Engineer: The target is a TIGR00725 family protein, and the site is a patch of helices and neighbouring loops. The binder is a 64-residue minibinder.

Target sequence: MQVGVIGSGSCYDDVCEFAFRLGQLLAERGCVVINGGLGGVMEAVSRGVSSRGGVAIGIVPGKDRRDANPYCKYVIATNMGHARNMIIVHSSDVLVAVGGGYGTVSEMAIALKEGKRVVAYKPAVKLEGLIVVKTPEEAVSKALEGLE

Starting design: MSELEKEVEAFFEEVEKTPEYEELKEDLEEFEGQIEDYKEFGYDEEILREIFNVFKKLVEEKLQ

Folding the sequences together gives this model.
């Protein structure tokens, strides 16, 4: 099961804590976590995955694998800039948006258009089709429901 | 410049006239970069237009 996690390159307080715990829970379920490899939500979720010995794959926008946060077990350098976001979407069975704002609209919109489930924690924008959750445990439950 | 890029610019010029612009400025710039990158890597205009329409609707809702 490959789970895409999307969110801002910065995060604070409850959003960071959610991302970290989400990563732990996904790793415990044996999921591979795919993300953008950078900071904020991407780093927090990768750290949570790593803390449980799981696999986080970072898909970075530039040429250099070393741009990735230190918690991604594997890193793919793309040099695709923003377009690397679609690698995340297409490589994921489901997506979890953690605090997604206007910067994640394109990812969420494409995922929903392709019929993929998108679970969201504290989305800053109201996009039809999101499954909004309040806890990381709920996020994992909703993300994996019927897909195991 | 494609027809979609002209539509995006026209919409952004309208947003620039609103008090919300300073709050949205970086998001608008990032979205423009996203469209350019998606086009470069092969997403066709129909898909890009759908993404723009979703983004535009969300921005318009904030302006209300």
């Amino acid at each position: 099961m490959q789970v895409g996690v999307i969110g801002s390159g910065s995060c604070y307080d409850d959003v960071c804590e959610f991302a970290f715990r989400l990563g732990q829970l996904l790793a415990e379920r044996g999921c591979v976590v795919i993300n953008g490899g950078l900071g904020g939500v991407m780093e927090a979720v990768s750290r949570g995955v790593s803390s449980r010995g799981g696999v986080a794959i970072g898909i970075v926008p530039g040429k250099d694998r070393r741009d990735a946060n230190p918690y991604c077990k594997y890193v793919i350098a793309t040099n695709m800039g923003h377009a690397r976001n679609m690698i995340i979407v297409h490589s994921s069975d489901v997506l979890v948006a953690v605090g997604g704002g206007y910067g994640t609209v394109s990812e969420m919109a494409i995922a929903l258009k392709e019929g993929k489930r998108v679970v969201a924690y504290k989305p800053a924008v109201k996009l039809e089709g999101l499954i909004v959750v309040k806890t990381p445990e709920e996020a994992v439950s909703k993300a994996l429901e019927g897909l195991e | 410049m494609s027809e979609l890029e002209k539509e995006v610019e026209a919409f952004f010029e309208e947003v620039e006239k609103t008090p919300e612009y300073e709050e949205l400025k970086e998001d608008l710039e990032e979205f423009e970069g996203q469209i350019e990158d998606y086009k470069e890597f092969g997403y066709d205009e129909e898909i890009l237009r759908e993404i723009f329409n979703v983004f535009k609707k969300l921005v318009e809702e904030k302006l209300q």

Analyst: All the structures and binding outcomes here come from computation, not experiment. Residues numbered up to 64 are the binder's; higher numbers are the target's.

Engineer: What about aspartate in place of Glu30 and valine in place of Gln34? Glu30 grazes the target, while Gln34 rests on His82 and hydrogen-bonds to Ser106 and the Gly103 backbone.

Analyst: The pair is predicted to impair binding. Val34 keeps the His82 contact but forms neither hydrogen bond, and Glu50 loses its salt bridge to Lys113. These losses may matter when too little compensates.

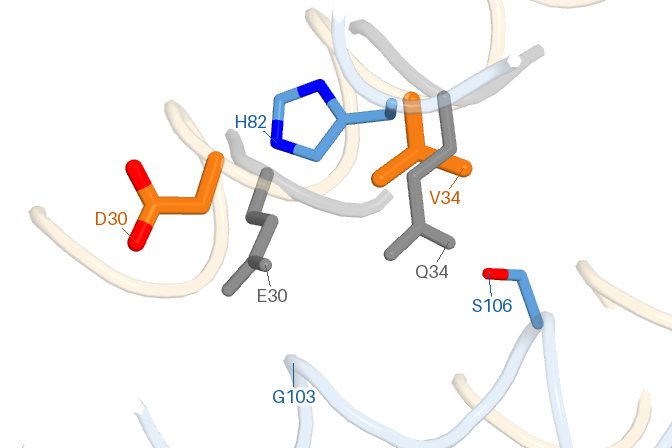
Valine in place of Gln34 and aspartate in place of Glu30 (old side chains gray, new orange), near target His82, Gly103 and Ser106 (blue). Only one of the repeated predictions is pictured each time, with dashes for its possible hydrogen bonds; some don't hold up in repeat predictions, and the text doesn't count them.

Engineer: And tyrosine in place of Leu24, which touches Tyr102, with asparagine in place of Glu50, the partner of Lys113?

Analyst: Predicted affinity is far lower. The binder cannot be placed reliably, so contacts offer no explanation.

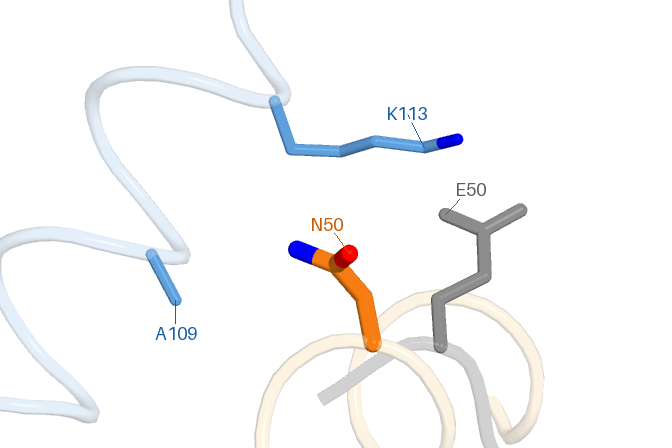
Asparagine in place of Glu50, near target Ala109 and Lys113.

Engineer: Tyrosine in place of Ile51, which lies against Ser106 and Ile110?

Analyst: That is predicted to destabilize the complex greatly. Tyr51 meets Val105 and Ser106, and Val54 leaves Ala109. The ring is probably too bulky here.

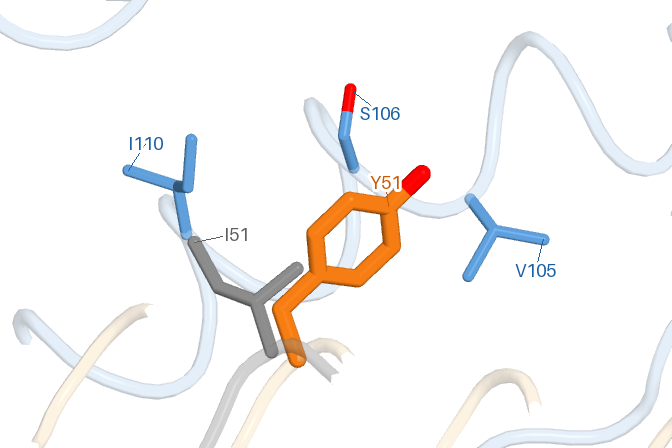
Tyrosine in place of Ile51, near target Val105, Ser106 and Ile110.

Engineer: Alanine in place of Ile47, which skims Ile110 and Lys113, plus isoleucine in place of Val59, on Tyr102?

Analyst: Predicted binding is about the same, so neither is kept. Ile59 still meets Tyr102, and Tyr38 and Tyr43 reach Ile110, perhaps compensating for the smaller Ala47.

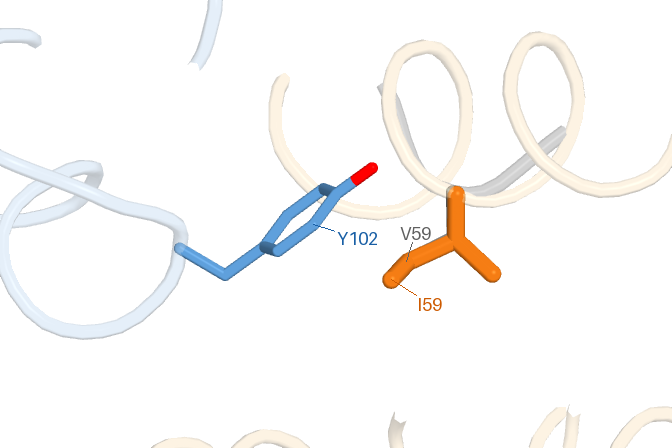
Isoleucine in place of Val59, near target Tyr102.

Engineer: Then leucine in place of Val59, with lysine in place of Gly33, which brushes His82?

Analyst: This variant is less likely to bind, by the model. Lys33 meets His82 and Leu59 stays on Tyr102, but hydrogen bonds from Gln34 to Gly103 and Tyr38 to Ser106 disappear, suggesting a shifted fit.

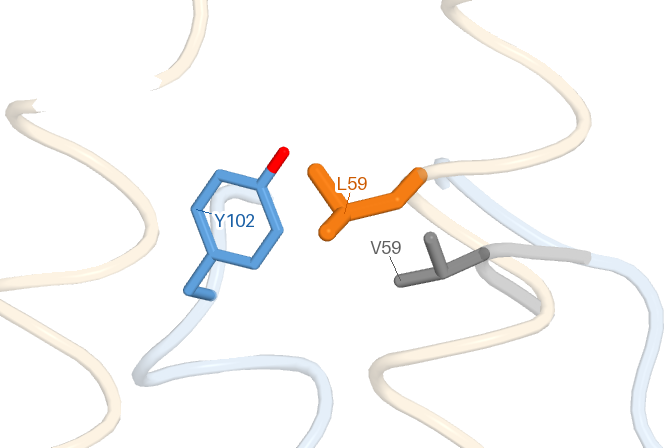
Leucine in place of Val59, near target Tyr102.

Engineer: Valine in place of Phe41 and glutamine in place of Tyr43? Phe41 covers Met80 and Ala83; Tyr43, in a loop, touches Met86 and hydrogen-bonds to His90.

Analyst: Predicted affinity hardly moves, and the starting design stays. Val41 keeps both partners while Gln43 only grazes Met86, so neither ring seems essential here.

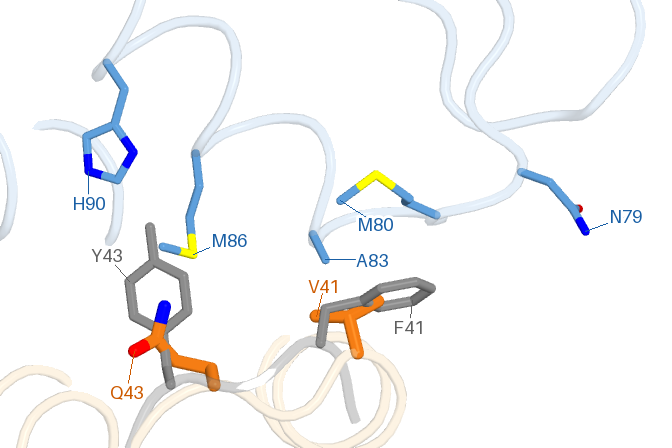
Valine in place of Phe41 and glutamine in place of Tyr43, near target Met80, Ala83, Met86 and His90.

Engineer: What about alanine in place of Val54, which touches Ala109 from the binder's third helix?

Analyst: It is predicted to improve binding, giving the best design so far. Ala54 meets Val105, and Glu30, Phe31 and Gln34 gather against Tyr102. The smaller side chain may let the binder settle closer, outweighing two lost hydrogen bonds.

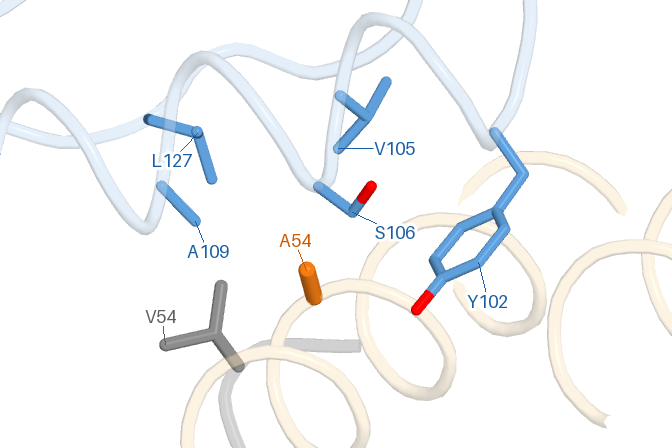
Alanine in place of Val54, near target Tyr102, Val105 and Ala109.

Engineer: On that design, threonine in place of Gln34 and valine in place of Glu50? Gln34 touches His82 and Tyr102 and hydrogen-bonds to Ser106; Glu50 lies along Ala109 and Lys113.

Analyst: Predicted affinity is higher, and both swaps carry forward. Thr34 keeps the packing without the hydrogen bond, and Val50 adds Ile110. Valine plausibly suits that nonpolar patch, though neither swap can be credited alone.

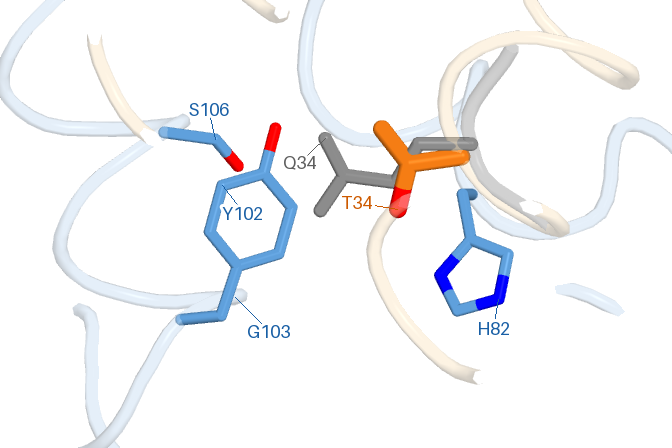
Threonine in place of Gln34, near target His82, Tyr102 and Ser106.

Engineer: Leucine in place of Phe31, on Tyr102, and glutamine in place of Ile47, now against Met86 and Ile110?

Analyst: Together they are predicted to impair binding severely. Neither new residue holds a lasting target contact, so the likely cost is lost hydrophobic packing in two places.

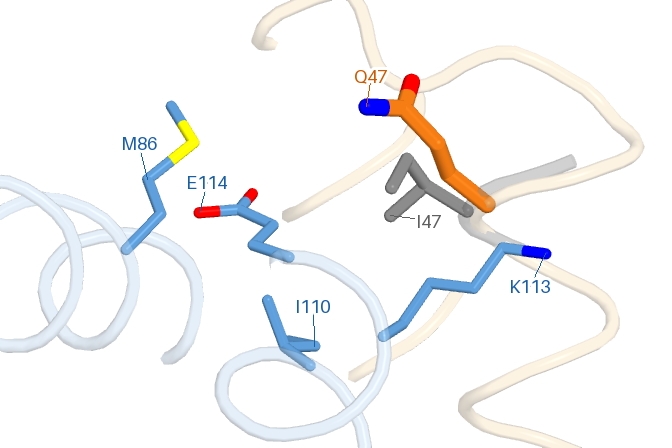
Glutamine in place of Ile47, near target Met86 and Ile110.

Engineer: And isoleucine in place of Phe31, with valine in place of Ala54, which sits on Val105?

Analyst: That variant is far less likely to bind, by the model. Ile31 still touches Tyr102 and Val54 adds Ala109, but Tyr102 loses Thr34 and its hydrogen bond with the Ile51 backbone. Valine may prop the surfaces apart, consistent with the earlier single swap.

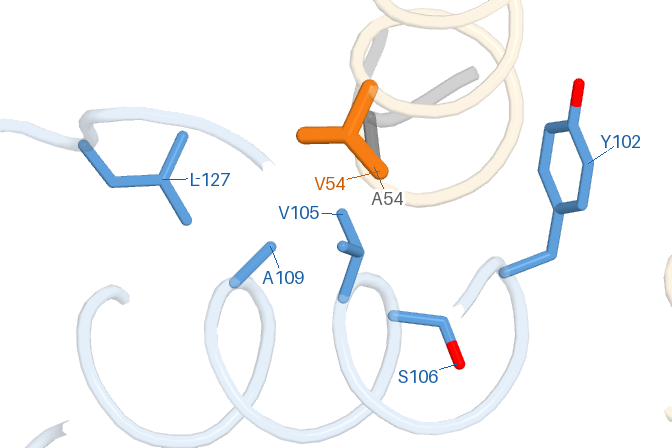
Valine in place of Ala54, near target Tyr102, Val105 and Ala109.

Engineer: Tyrosine in place of Glu46, salt-bridged to Lys113, and tryptophan in place of Val50, on Ala109, Ile110 and Lys113?

Analyst: Predicted affinity is much lower. Tyr46 hydrogen-bonds to Lys113 and Trp50 to the Ala109 backbone, but the salt bridge, Ile51's backbone bond and Ala54's packing go. Crowding and lost charge could both contribute.

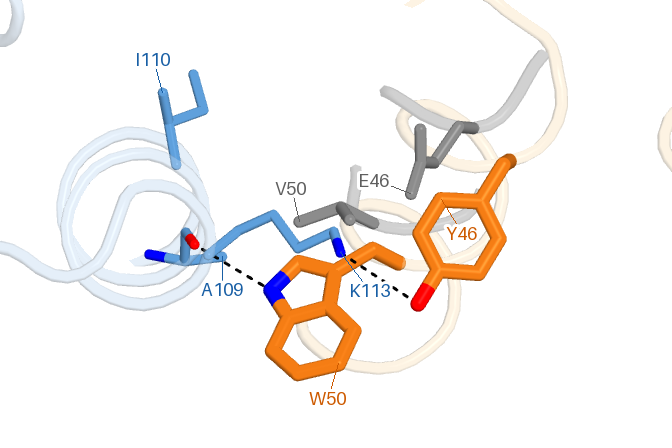
Tryptophan in place of Val50 and tyrosine in place of Glu46, near target Ala109, Ile110 and Lys113.

Engineer: Histidine in place of Phe31, against Tyr102, and alanine in place of Gly33, at the edge of His82?

Analyst: Predicted binding is essentially unchanged, and neither is kept. His31 both packs against Tyr102 and hydrogen-bonds to it, perhaps offsetting losses elsewhere. Ala33 remains peripheral.

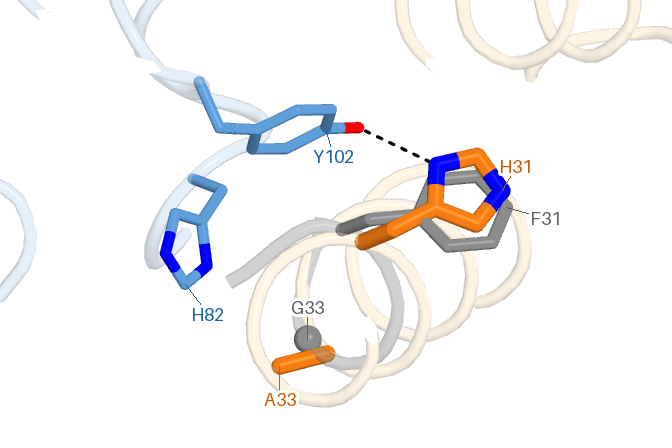
Histidine in place of Phe31 and alanine in place of Gly33, near target His82 and Tyr102.

Engineer: Leucine in place of Phe41, over Met80 and Ala83, with glutamine in place of Leu58, against Tyr102 and Val125?

Analyst: They are predicted to destabilize the complex sharply, and no reliable arrangement emerges. Since position 41 tolerates valine, a polar residue at 58 is the likelier cause, but that is an inference.

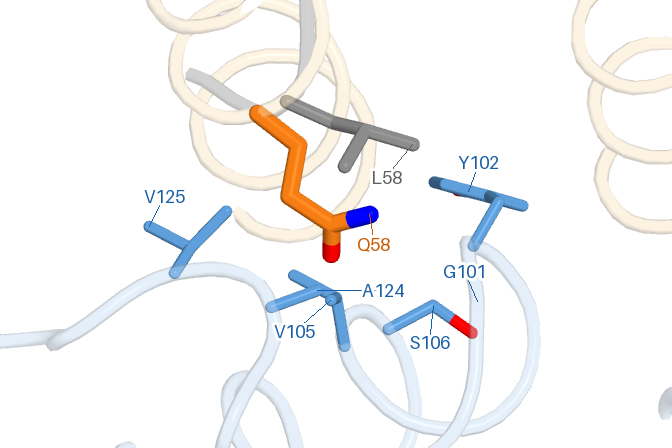
Glutamine in place of Leu58, with the variant overlaid on the earlier design's pose, near target Tyr102, Val105 and Val125.

Engineer: Tyrosine in place of Ile47 and leucine in place of Ile51? Both isoleucines touch Ile110; Ile47 also meets Met86, and Ile51's backbone bonds to Tyr102.

Analyst: The pair is predicted to stabilize the complex, making this the best design so far. Leu51 preserves its position's contacts, while Tyr47 rests on Met86 and hydrogen-bonds to Glu114. A ring with a polar tip seems suited to that mixed surface, although either swap may contribute.

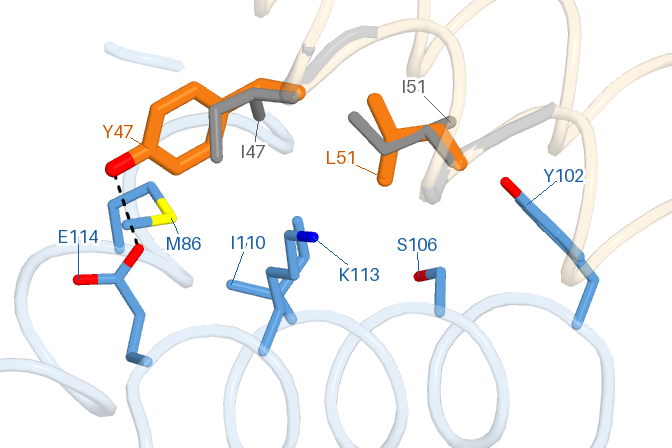
Tyrosine in place of Ile47 and leucine in place of Ile51, near target Met86, Tyr102, Ile110 and Glu114.

Engineer: Glutamate in place of Tyr43, on Met86, and isoleucine in place of Val50, on Ala109, Ile110 and Lys113?

Analyst: Predicted affinity is lower. Ile50 keeps the same partners, but Glu43 scarcely reaches Met86. Glutamine is tolerated at 43 in an earlier variant, so the new charge or the extra bulk at 50 may be responsible.

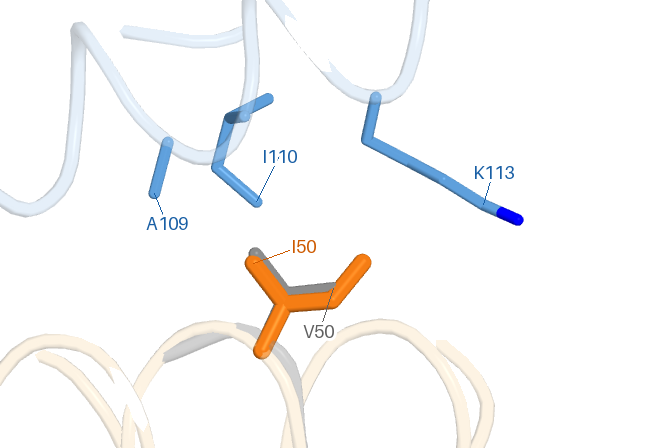
Isoleucine in place of Val50, near target Ala109, Ile110 and Lys113.

Engineer: Glutamate in place of Asp27, which touches Tyr102, with alanine in place of Gly33, beside His82?

Analyst: Binding is about as likely, by the model, so neither carries forward. Glu27 trades packing for a hydrogen bond to the Tyr102 backbone, apparently an even exchange.

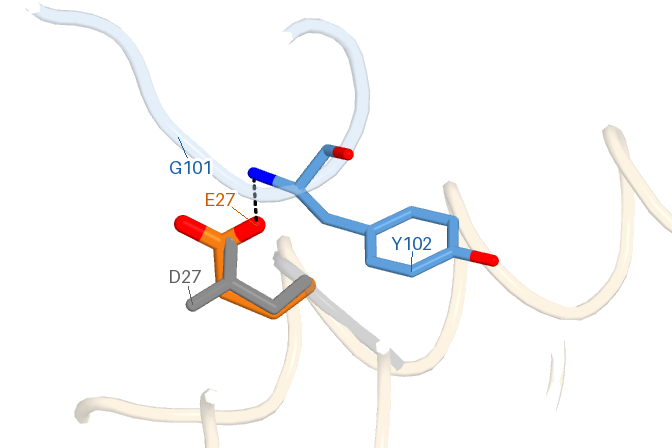
Glutamate in place of Asp27, near target Gly101 and Tyr102.

Engineer: Alanine in place of Gly33 again, with tyrosine in place of Arg49, which has no lasting target contact?

Analyst: Predicted affinity stays level, and the best design so far stands. Ala33 only skims His82 and Tyr49 finds no partner, which probably explains it.

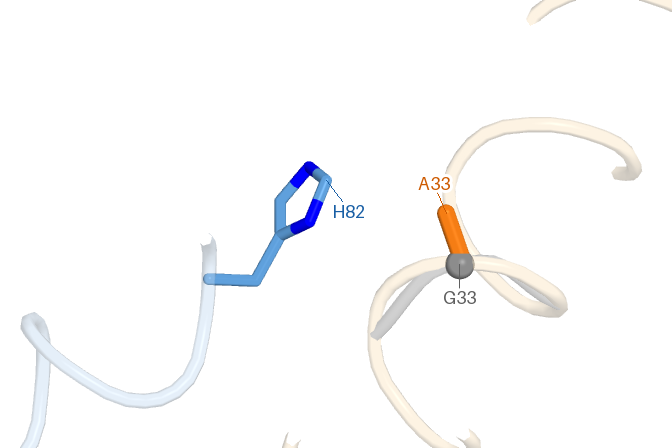
Alanine in place of Gly33, near target His82.

Engineer: Tryptophan in place of Phe31, against Tyr102, and methionine in place of Phe52, which just brushes that residue?

Analyst: They are predicted to impair binding. Trp31 still meets Tyr102 and Met52 has no stable target contact; these small changes don't clearly explain the decline.

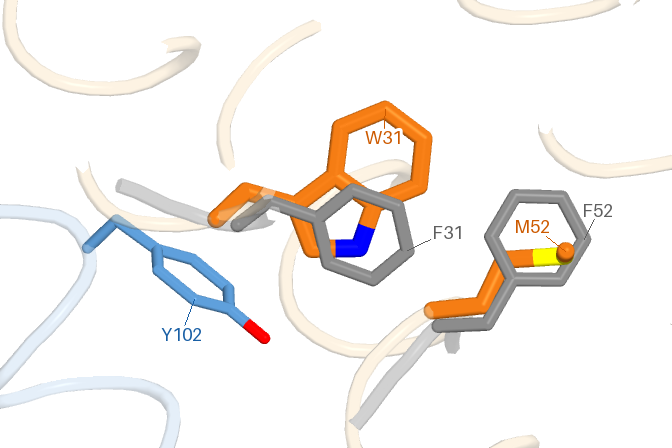
Tryptophan in place of Phe31 and methionine in place of Phe52, near target Tyr102.

Engineer: Phenylalanine in place of Leu51, on Ile110, and glycine in place of Ala54, on Val105?

Analyst: This variant is less likely to bind, by the model. Phe51 adds Ser106, but Gly54 hardly reaches Val105, Thr34 leaves Tyr102 and Val50 leaves Ile110. The ring may crowd the interface, while glycine removes packing and may loosen the helix.

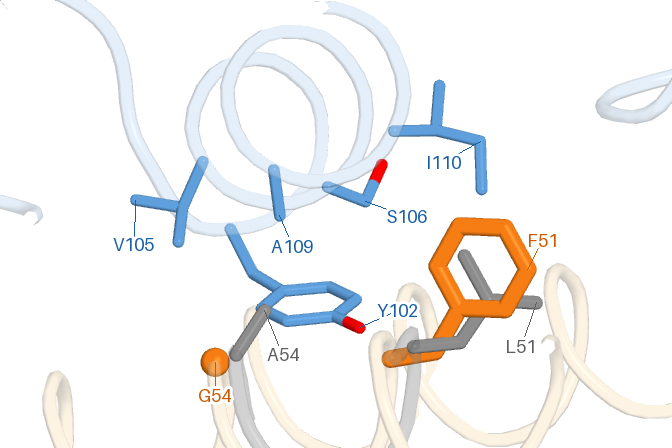
Phenylalanine in place of Leu51 and glycine in place of Ala54, near target Tyr102, Val105, Ser106 and Ile110.

Engineer: Which design is best overall?

Analyst: The one carrying Thr34, Tyr47, Val50, Leu51 and Ala54. Its predicted affinity is far higher than the starting design's, and its interface is modelled with confidence.

Final design: MSELEKEVEAFFEEVEKTPEYEELKEDLEEFEGTIEDYKEFGYDEEYLRVLFNAFKKLVEEKLQ

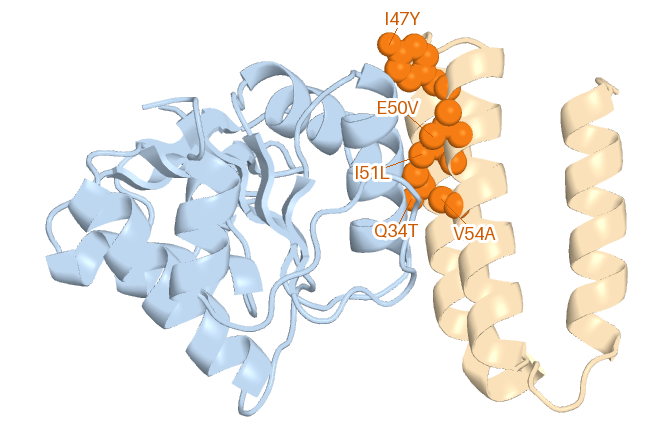
The whole final complex, with the target pale blue, the binder pale orange and side chains that differ from the start as orange spheres.

Engineer: So what does this target want from a binder?

Analyst: The predictions favor surrounding target Tyr102 with binder Asp27, Glu30, Phe31, Thr34, Phe55 and Leu58, plus a backbone hydrogen bond from position 51. A single aromatic ring seems to suit 31, and a nonpolar side chain 58. Binder Asp37, Tyr38, Phe41 and Tyr43 cover the target from Met80 to Met86.

Along the binder's third helix, they favor alanine at 54 against Val105, the only gain traced to one swap, and aliphatic Val50 and Leu51 against Ile110. Beside these, Glu46 pairs with Lys113 and Tyr47 hydrogen-bonds to Glu114. They disfavor aromatic rings at 50 or 51, valine or glycine at 54, glutamine at 47 or 58, and aliphatic residues or tryptophan at 31, though most of that evidence comes from paired swaps.